Researcher: The target is an Hpt domain-containing protein from an unclassified Flavobacterium.

Target sequence: MEQPNLTYIDQICGDDSECKQKMITIIKKELPLEILAYNKSMEAHNYKNAAEHVHKLKHKIIIFGLEKEYHITHEYENELLNGIIKSANEFENILQLIQHFVKGL

Starting nanobody, numbered sequentially along the chain: QVQLVESGGGLVQSGDSLRLSCTASGRTLRFFFVGWYRQAPGKRRELVADITTGGSTNYADSVKGRFTISRDNTKDTVYLQMNSLKPEDTAVYYCNAYDLRRLSDYWGKGTQVTVSS

Structure prediction before any mutation:
């Protein structure tokens, strides 16, 4: 797996440290809530709802520069919309990676 | 608040082309990840294509080779060029945009595409 980074956030914010801190603060609040919601949808076998949460989570994945993992997540969103969970384990490993990275920020 | 406006839908024959446009009122799309979704009657919503701020693209298998997503930041517009249209492409097409600066997700109202045989 690729390593998460702040390249996109740095491109968006430039030298504005307040911009960067605001984005990180929002992500720190939202990421655990969206992961919890995804997990609850999967436990309930509600794959339509899980796909909505994956849609939001893929944006957090790409904003940390994980372009290969974004492609995997895009495919998983479509799988869930069709009731398929083939990529679930691979996606959930990506979530652990970004959750760990965000915790250290 | 961002309002997304889709345009370019319509009724066409099988094999025809259409180009959909998505614009954002009052804001640049420069810092948005943008995607096109579609929903046919009685079907689940399907992610069709998306494009990052850097121009990287991704497509559903059902449209690869026929559809092209692109962005023109000078016009604040994202396009979906749809070639070789088939009746199964009939759906309402929705623009979705994720604002990287506000970390906010927006949806358009949709535009109808109908492909007759």
């Amino acid at each position: 797996m690729e390593q998460p980074n702040l390249t996109y956030i740095d491109q968006i914010c430039g030298d504005d440290s307040e911009c960067k801190q605001k984005m990180i603060t929002i992500i720190k609040k939202e990421l655990p809530l969206e992961i919890l919601a995804y997990n609850k949808s999967m436990e309930a076998h509600n794959y339509k709802n899980a796909a909505e949460h994956v849609h939001k989570l893929k944006h957090k994945i790409i904003i940390f520069g994980l372009e290969k993992e974004y492609h995997i997540t895009h495919e998983y969103e479509n799988e869930l919309l069709n009731g398929i969970i083939k990529s679930a384990n691979e996606f959930e490993n990506i979530l652990q990676l970004i959750q760990h990275f965000v915790k250290g920020l | 608040q961002v309002q997304l406006v889709e345009s370019g839908g319509g009724l066409v024959q099988s094999g025809d082309s259409l180009r959909l446009s998505c614009t954002a009122s009052g804001r640049t799309l420069r810092f948005f990840f943008v995607g096109w979704y579609r929903q046919a009657p009685g079907k689940r919503r399907e992610l069709v294509a998306d494009i990052t701020t850097g121009g990287s693209t991704n497509y559903a298998d059902s449209v690869k080779g026929r559809f092209t997503i692109s962005r023109d930041n000078t016009k604040d517009t994202v396009y979906l060029q749809m070639n070789s249209l088939k009746p199964e492409d009939t759906a309402v097409y929705y623009c979705n945009a994720y604002d990287l600066r506000r970390l906010s997700d927006y949806w358009g109202k949709g535009t109808q595409v109908t492909v007759s045989s």

All structures and outcomes here are computed predictions, with no binding measurements behind them.

The first round changes F to H at position 33, in the binder's CDR1, where the phenylalanine rests against target I62. What happens?

Modeller: The predicted effect is strongly positive, and H33 is carried forward. The histidine keeps the I62 contact, and binder T52 now meets target Y70. A smaller, more polar ring may fit better at this partly polar spot.

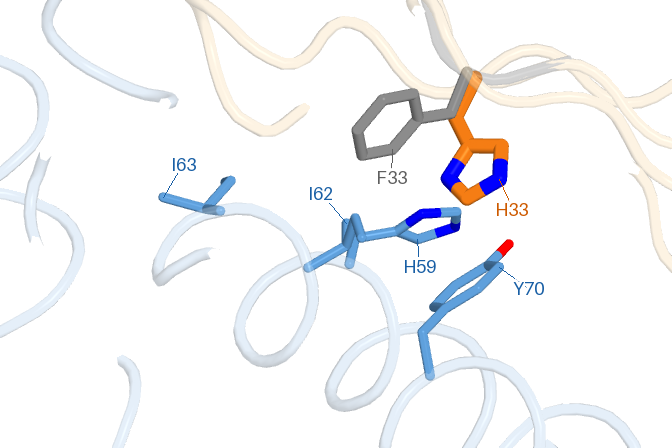
F to H at position 33 near target H59, I62 and Y70, with the old side chain gray, the new one orange and target residues blue. In every panel, a dashed line is a polar contact in that particular model; some don't hold up in repeat predictions, and the text doesn't count them.

Researcher: T52, in CDR2, now lies against target Y70. What about T to S at position 52?

Modeller: That is far inferior to the best design so far by the score, so threonine stays. Serine only grazes target Y8, while binder D50 and N58 lose their packing against target Y70 and H74, respectively. Threonine's methyl group probably helps seat this stretch of CDR2.

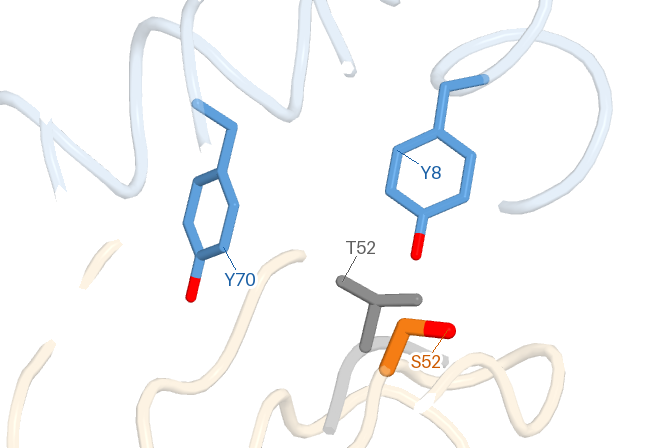
T to S at position 52, with target Y8 and Y70.

Researcher: In CDR3, L103 touches target I26. How does L to M at position 103 fare?

Modeller: It is expected to enhance affinity and joins the design. Methionine reaches target I27 and I63 as well as I26. Its longer, flexible side chain seems to follow this hydrophobic surface better than branched leucine.

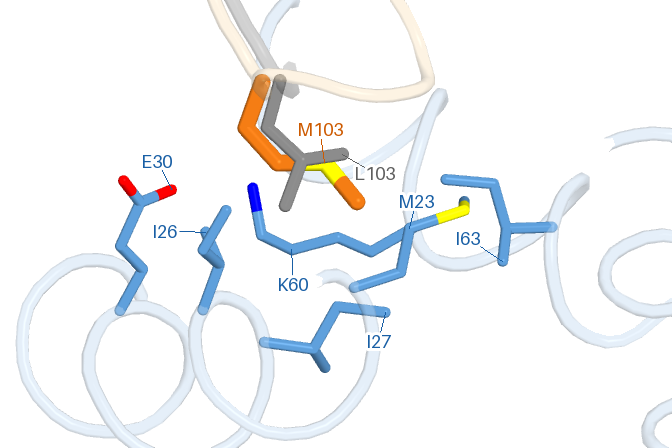
L to M at position 103, with target I26, I27 and I63 among the neighbors.

Researcher: L100, also in CDR3, sits against target I12 and I63. Suppose we change L to F at position 100.

Modeller: The replacement is computed to be unfavorable, and leucine remains. The ring adds target H59 and I62 to those contacts. However, binder H33, which by this stage hydrogen-bonds to target Y8 and H59, loses both bonds and turns to Y70. The extra bulk may displace that neighbor.

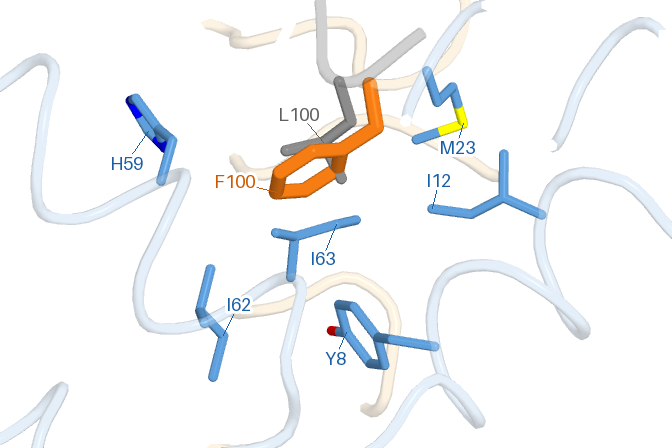
L to F at position 100, with target I12, H59, I62 and I63.

Researcher: N58 in the binder's CDR2 hydrogen-bonds to target H71 and touches H74. What does N to Y at position 58 do?

Modeller: The result is superior by the score, so Y58 is adopted. Tyrosine gives up the hydrogen bond but lies against both histidines. Broad contact between rings is likely worth more here than the amide's bond.

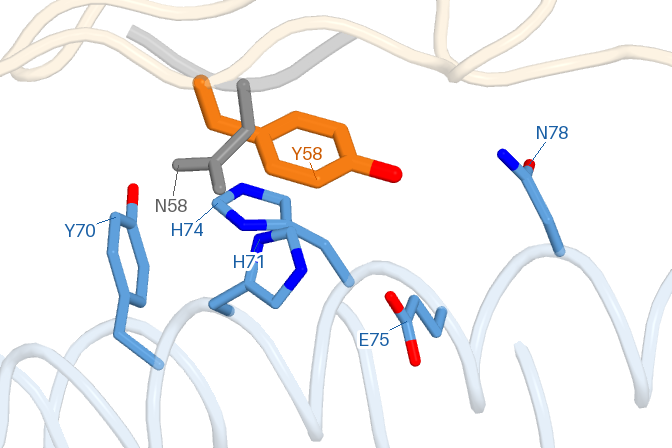
N to Y at position 58, with target H71 and H74.

Researcher: D50, in CDR2, forms a salt bridge with target K58, and both hydrogen-bonds to and rests against Y70 and H74. What follows from D to I at position 50?

Modeller: A large reduction in affinity is expected, and aspartate stays. Isoleucine retains only the packing with H74. Binder W107 gains contact with target H55, but H33 loses target H59. The likely cost is leaving a charged lysine and its polar neighbors facing a hydrocarbon.

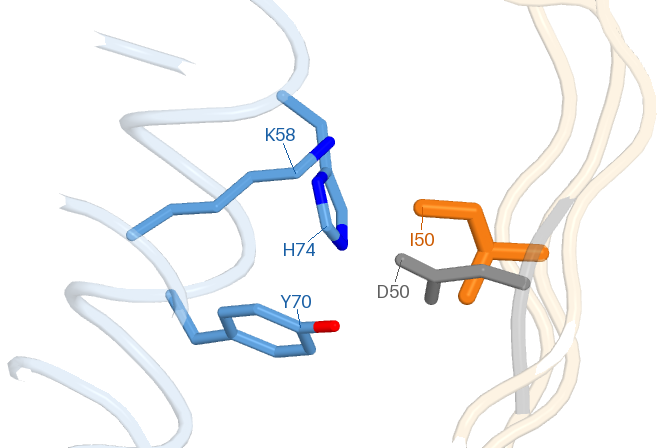
D to I at position 50, with target K58, Y70 and H74.

Researcher: Further along CDR2, T53 hydrogen-bonds to target Y8 through both backbone and side chain. And if we change T to I at position 53?

Modeller: The predicted effect is negative, so it is not kept. Isoleucine touches target Y8 and I12 without those bonds, and binder H33 loses its bonds to Y8 and H59. Threonine's hydroxyl appears to support a polar network that nonpolar contact cannot replace.

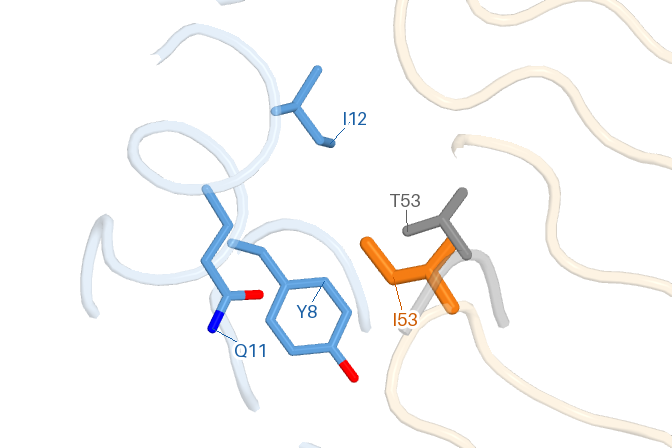
T to I at position 53, with target Y8, Q11 and I12.

Researcher: Y98, in CDR3, leans on target H59 and hydrogen-bonds to K60. How about Y to F at position 98?

Modeller: The score is essentially unchanged, and the design keeps tyrosine. Phenylalanine preserves the H59 contact without the bond to K60, which suggests that the hydroxyl contributes little.

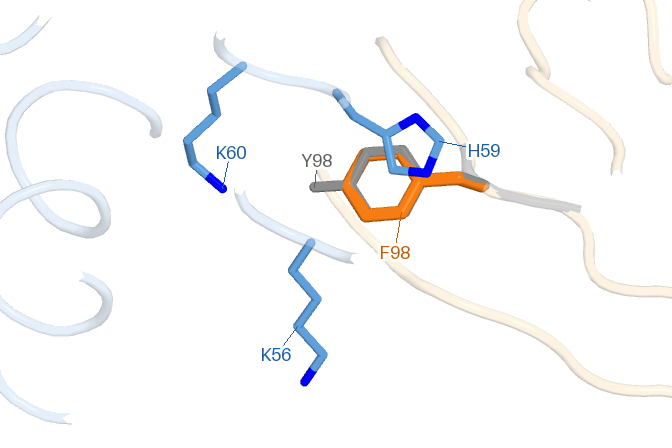
Y to F at position 98, with target K56, H59 and K60.

Researcher: Binder T52 still contacts target Y70. What does T to S at position 52 do with M103 and Y58 in place?

Modeller: It is again computed to be highly unfavorable and is dropped. Serine leaves Y70 and just brushes target Y8, and this time binder H33 loses its packing against target H59. The same result in both backgrounds strengthens the case for the methyl group.

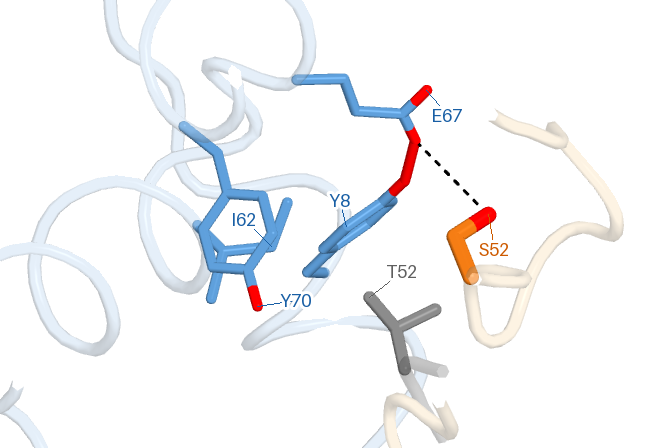
T to S at position 52, with target Y8, I62, E67 and Y70.

Researcher: R101, in CDR3, lies against target I12. What comes of R to Y at position 101?

Modeller: This is inferior to the best design so far by the score, so arginine remains. Tyrosine trades I12 for target C19 and M23. Covering I12 may be more useful, though the contacts alone do not settle why.

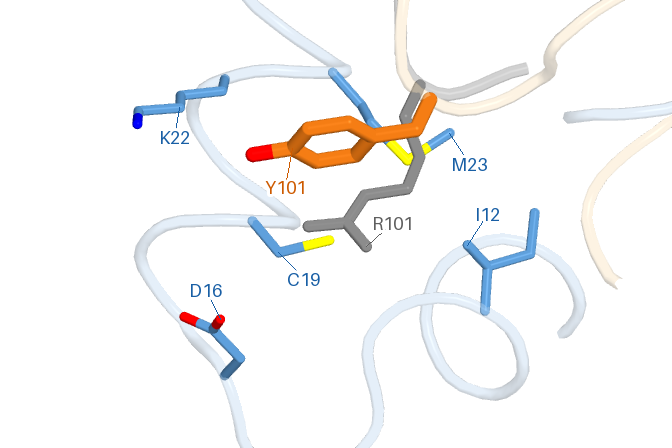
R to Y at position 101, with target I12, C19 and M23.

Researcher: Returning to binder Y98, with its ring on target H59 and its bond to K60, what about Y to R at position 98?

Modeller: The predicted effect is strongly negative, and tyrosine stays. Arginine still touches H59 and now bonds to target Y70, but binder H33 loses H59, and D50 loses its salt bridge with target K58. Replacing the ring with a long, positively charged chain probably unsettles this lysine- and histidine-rich patch.

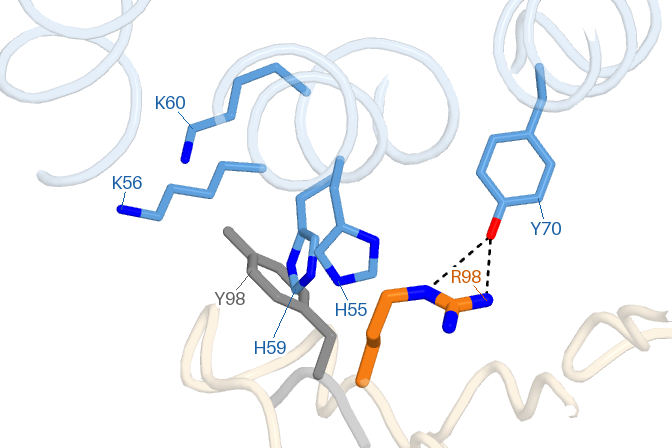
Y to R at position 98, with target H59, K60 and Y70.

Researcher: Binder D50 still engages target K58, Y70 and H74. How does D to S at position 50 compare?

Modeller: It is expected to reduce affinity sharply and is set aside. Serine bonds to and touches H74, but loses K58 and Y70. Binder H33 also loses its bonds to target Y8 and H59, and new contacts elsewhere do not compensate. Polarity alone seems insufficient without aspartate's charge and reach.

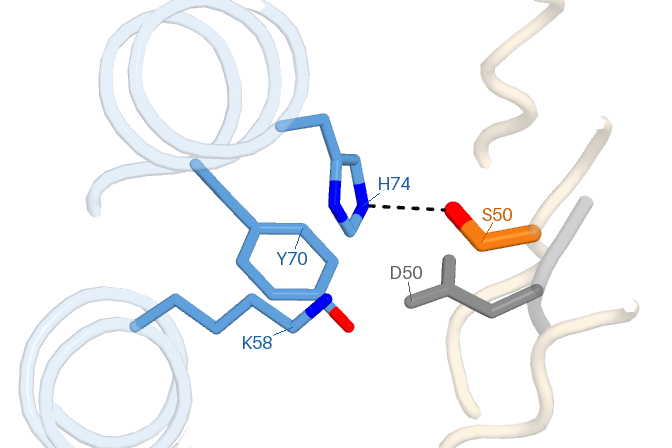
D to S at position 50, with target K58, Y70 and H74.

Researcher: D105, in CDR3, hydrogen-bonds to target H55. What is the result of D to E at position 105?

Modeller: By the score it is far inferior, so D105 is retained. Glutamate bonds to target H59 as well as H55, while binder H33 loses H59 and its bond to target Y8. Since the charge is the same, length is the likely problem: the longer acid may compete with H33 for H59.

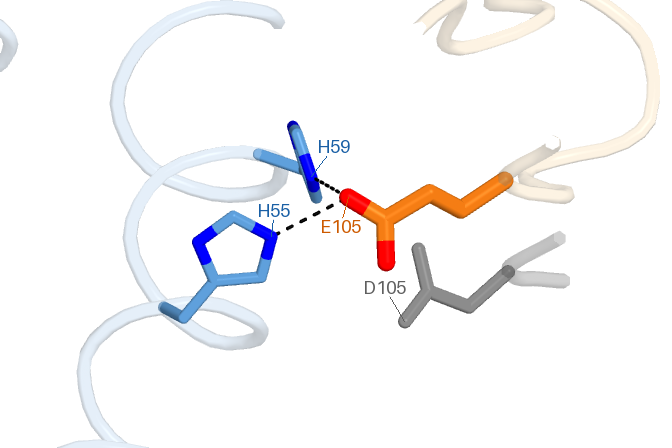
D to E at position 105, with target H55 and H59.

Researcher: Back at binder L100, against target I12 and I63, what if we change L to N at position 100?

Modeller: That is computed to be very unfavorable, and leucine stays. Asparagine touches the same isoleucines, but binder M103 loses target I63 and H33 loses its bond to target H59. An amide is near leucine in size, yet presumably pays to shed its water against such a nonpolar surface.

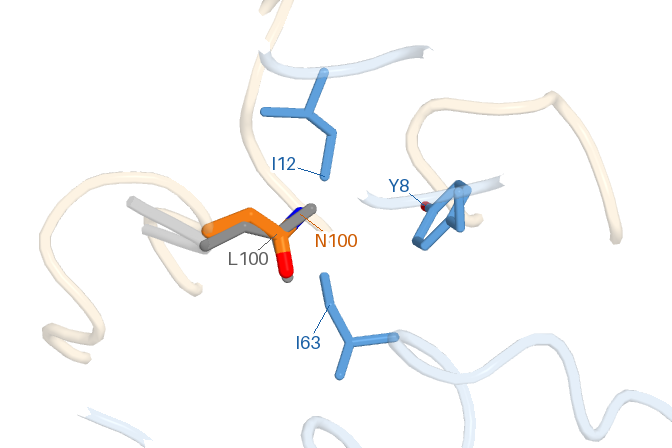
L to N at position 100, with target Y8, I12 and I63.

Researcher: What about D to Y at position 50, replacing the binder's link to target K58, Y70 and H74?

Modeller: The predicted effect is heavily negative, and aspartate is kept. The complex has no reliable predicted arrangement, so new contacts cannot be described. Like isoleucine and serine, tyrosine lacks the charge to pair with K58, and its bulk may add to the difficulty.

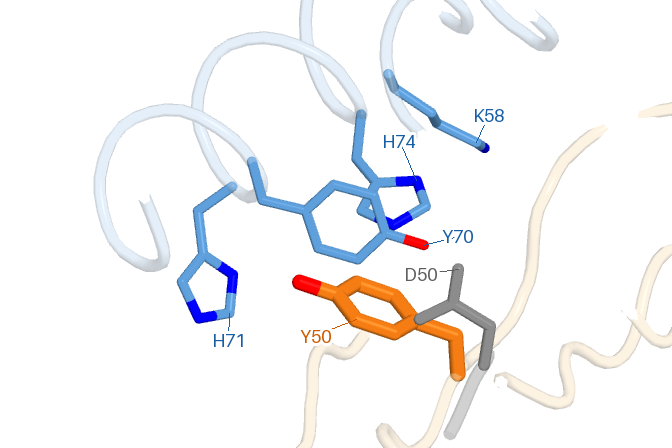
D to Y at position 50, with target K58, Y70, H71 and H74.

Researcher: Binder Y98 still contacts target H59 and K60. How does Y to M at position 98 turn out?

Modeller: Affinity is expected to fall substantially, so it is not adopted. The binder shifts on the target, with methionine touching H59, I62 and Y70, and binder H33 loses target Y8 and its bond to H59. Taken with phenylalanine and arginine, this suggests that a flat aromatic ring is what holds this position in place.

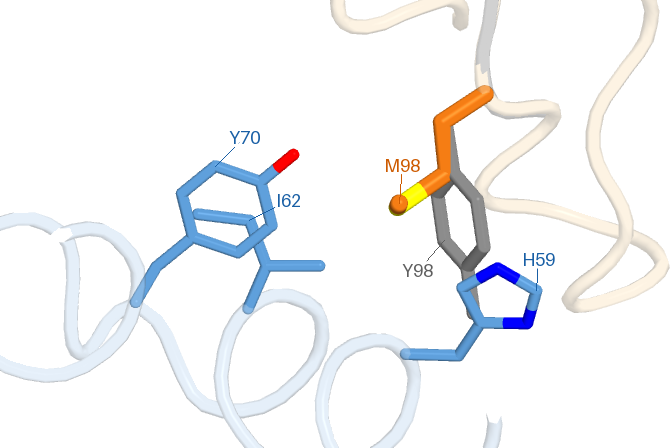
Y to M at position 98, with target H59, I62 and Y70 and the old binder superimposed on the new pose.

Researcher: With Y58 now present, what does L to F at position 100 do, where leucine still meets target I12 and I63?

Modeller: It is far inferior by the score, a larger setback than before, and leucine remains. The ring again adds target H59 and I62, but binder F31 loses target I12 and H33 loses target Y8. Crowding of CDR1 is a plausible cause.

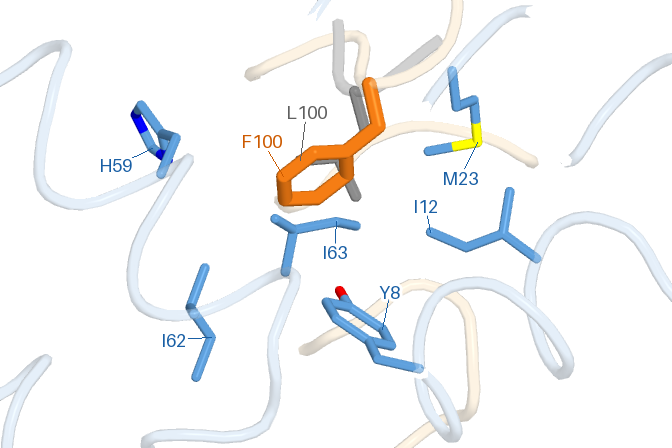
L to F at position 100, with target Y8, I12, H59, I62 and I63.

Researcher: Which design is best overall?

Modeller: The one combining F to H at position 33, L to M at position 103 and N to Y at position 58. It is far superior to the start by the score, and its predicted interface is moderately confident.

Its sequence is: QVQLVESGGGLVQSGDSLRLSCTASGRTLRFFHVGWYRQAPGKRRELVADITTGGSTYYADSVKGRFTISRDNTKDTVYLQMNSLKPEDTAVYYCNAYDLRRMSDYWGKGTQVTVSS

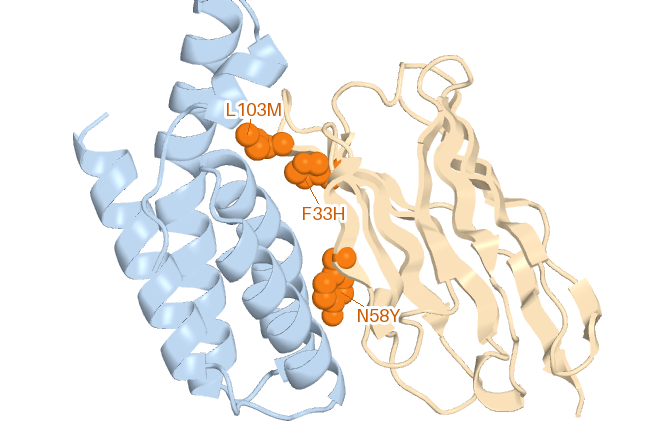
The whole final complex, with the target pale blue, the binder pale orange and the side chains that differ from the start as orange spheres.

Researcher: What does this target want from a binder?

Modeller: On its polar, largely helical site, the predictions favor precisely sized partners: binder D50 for target K58, Y70 and H74, the short acid D105 for H55, and H33 and T53 for Y8, with H33 also reaching H59. They favor threonine at binder position 52 against target Y70, an aromatic ring at 98 against H59, and tyrosine at 58 over H71 and H74.

For the target's exposed isoleucines, they favor leucine at binder position 100, methionine at 103, and arginine over tyrosine at 101. Binder F31, Y37, R44, L47 and N96 also make contact, but were not varied.

The predictions argue against removing the charge at 50, trimming 52, losing the hydroxyl at 53 or the ring at 98, lengthening 105, and making 100 bulkier or polar. Extra contacts are no guarantee of a better predicted design, particularly when they cost binder H33 its hold on target Y8 and H59.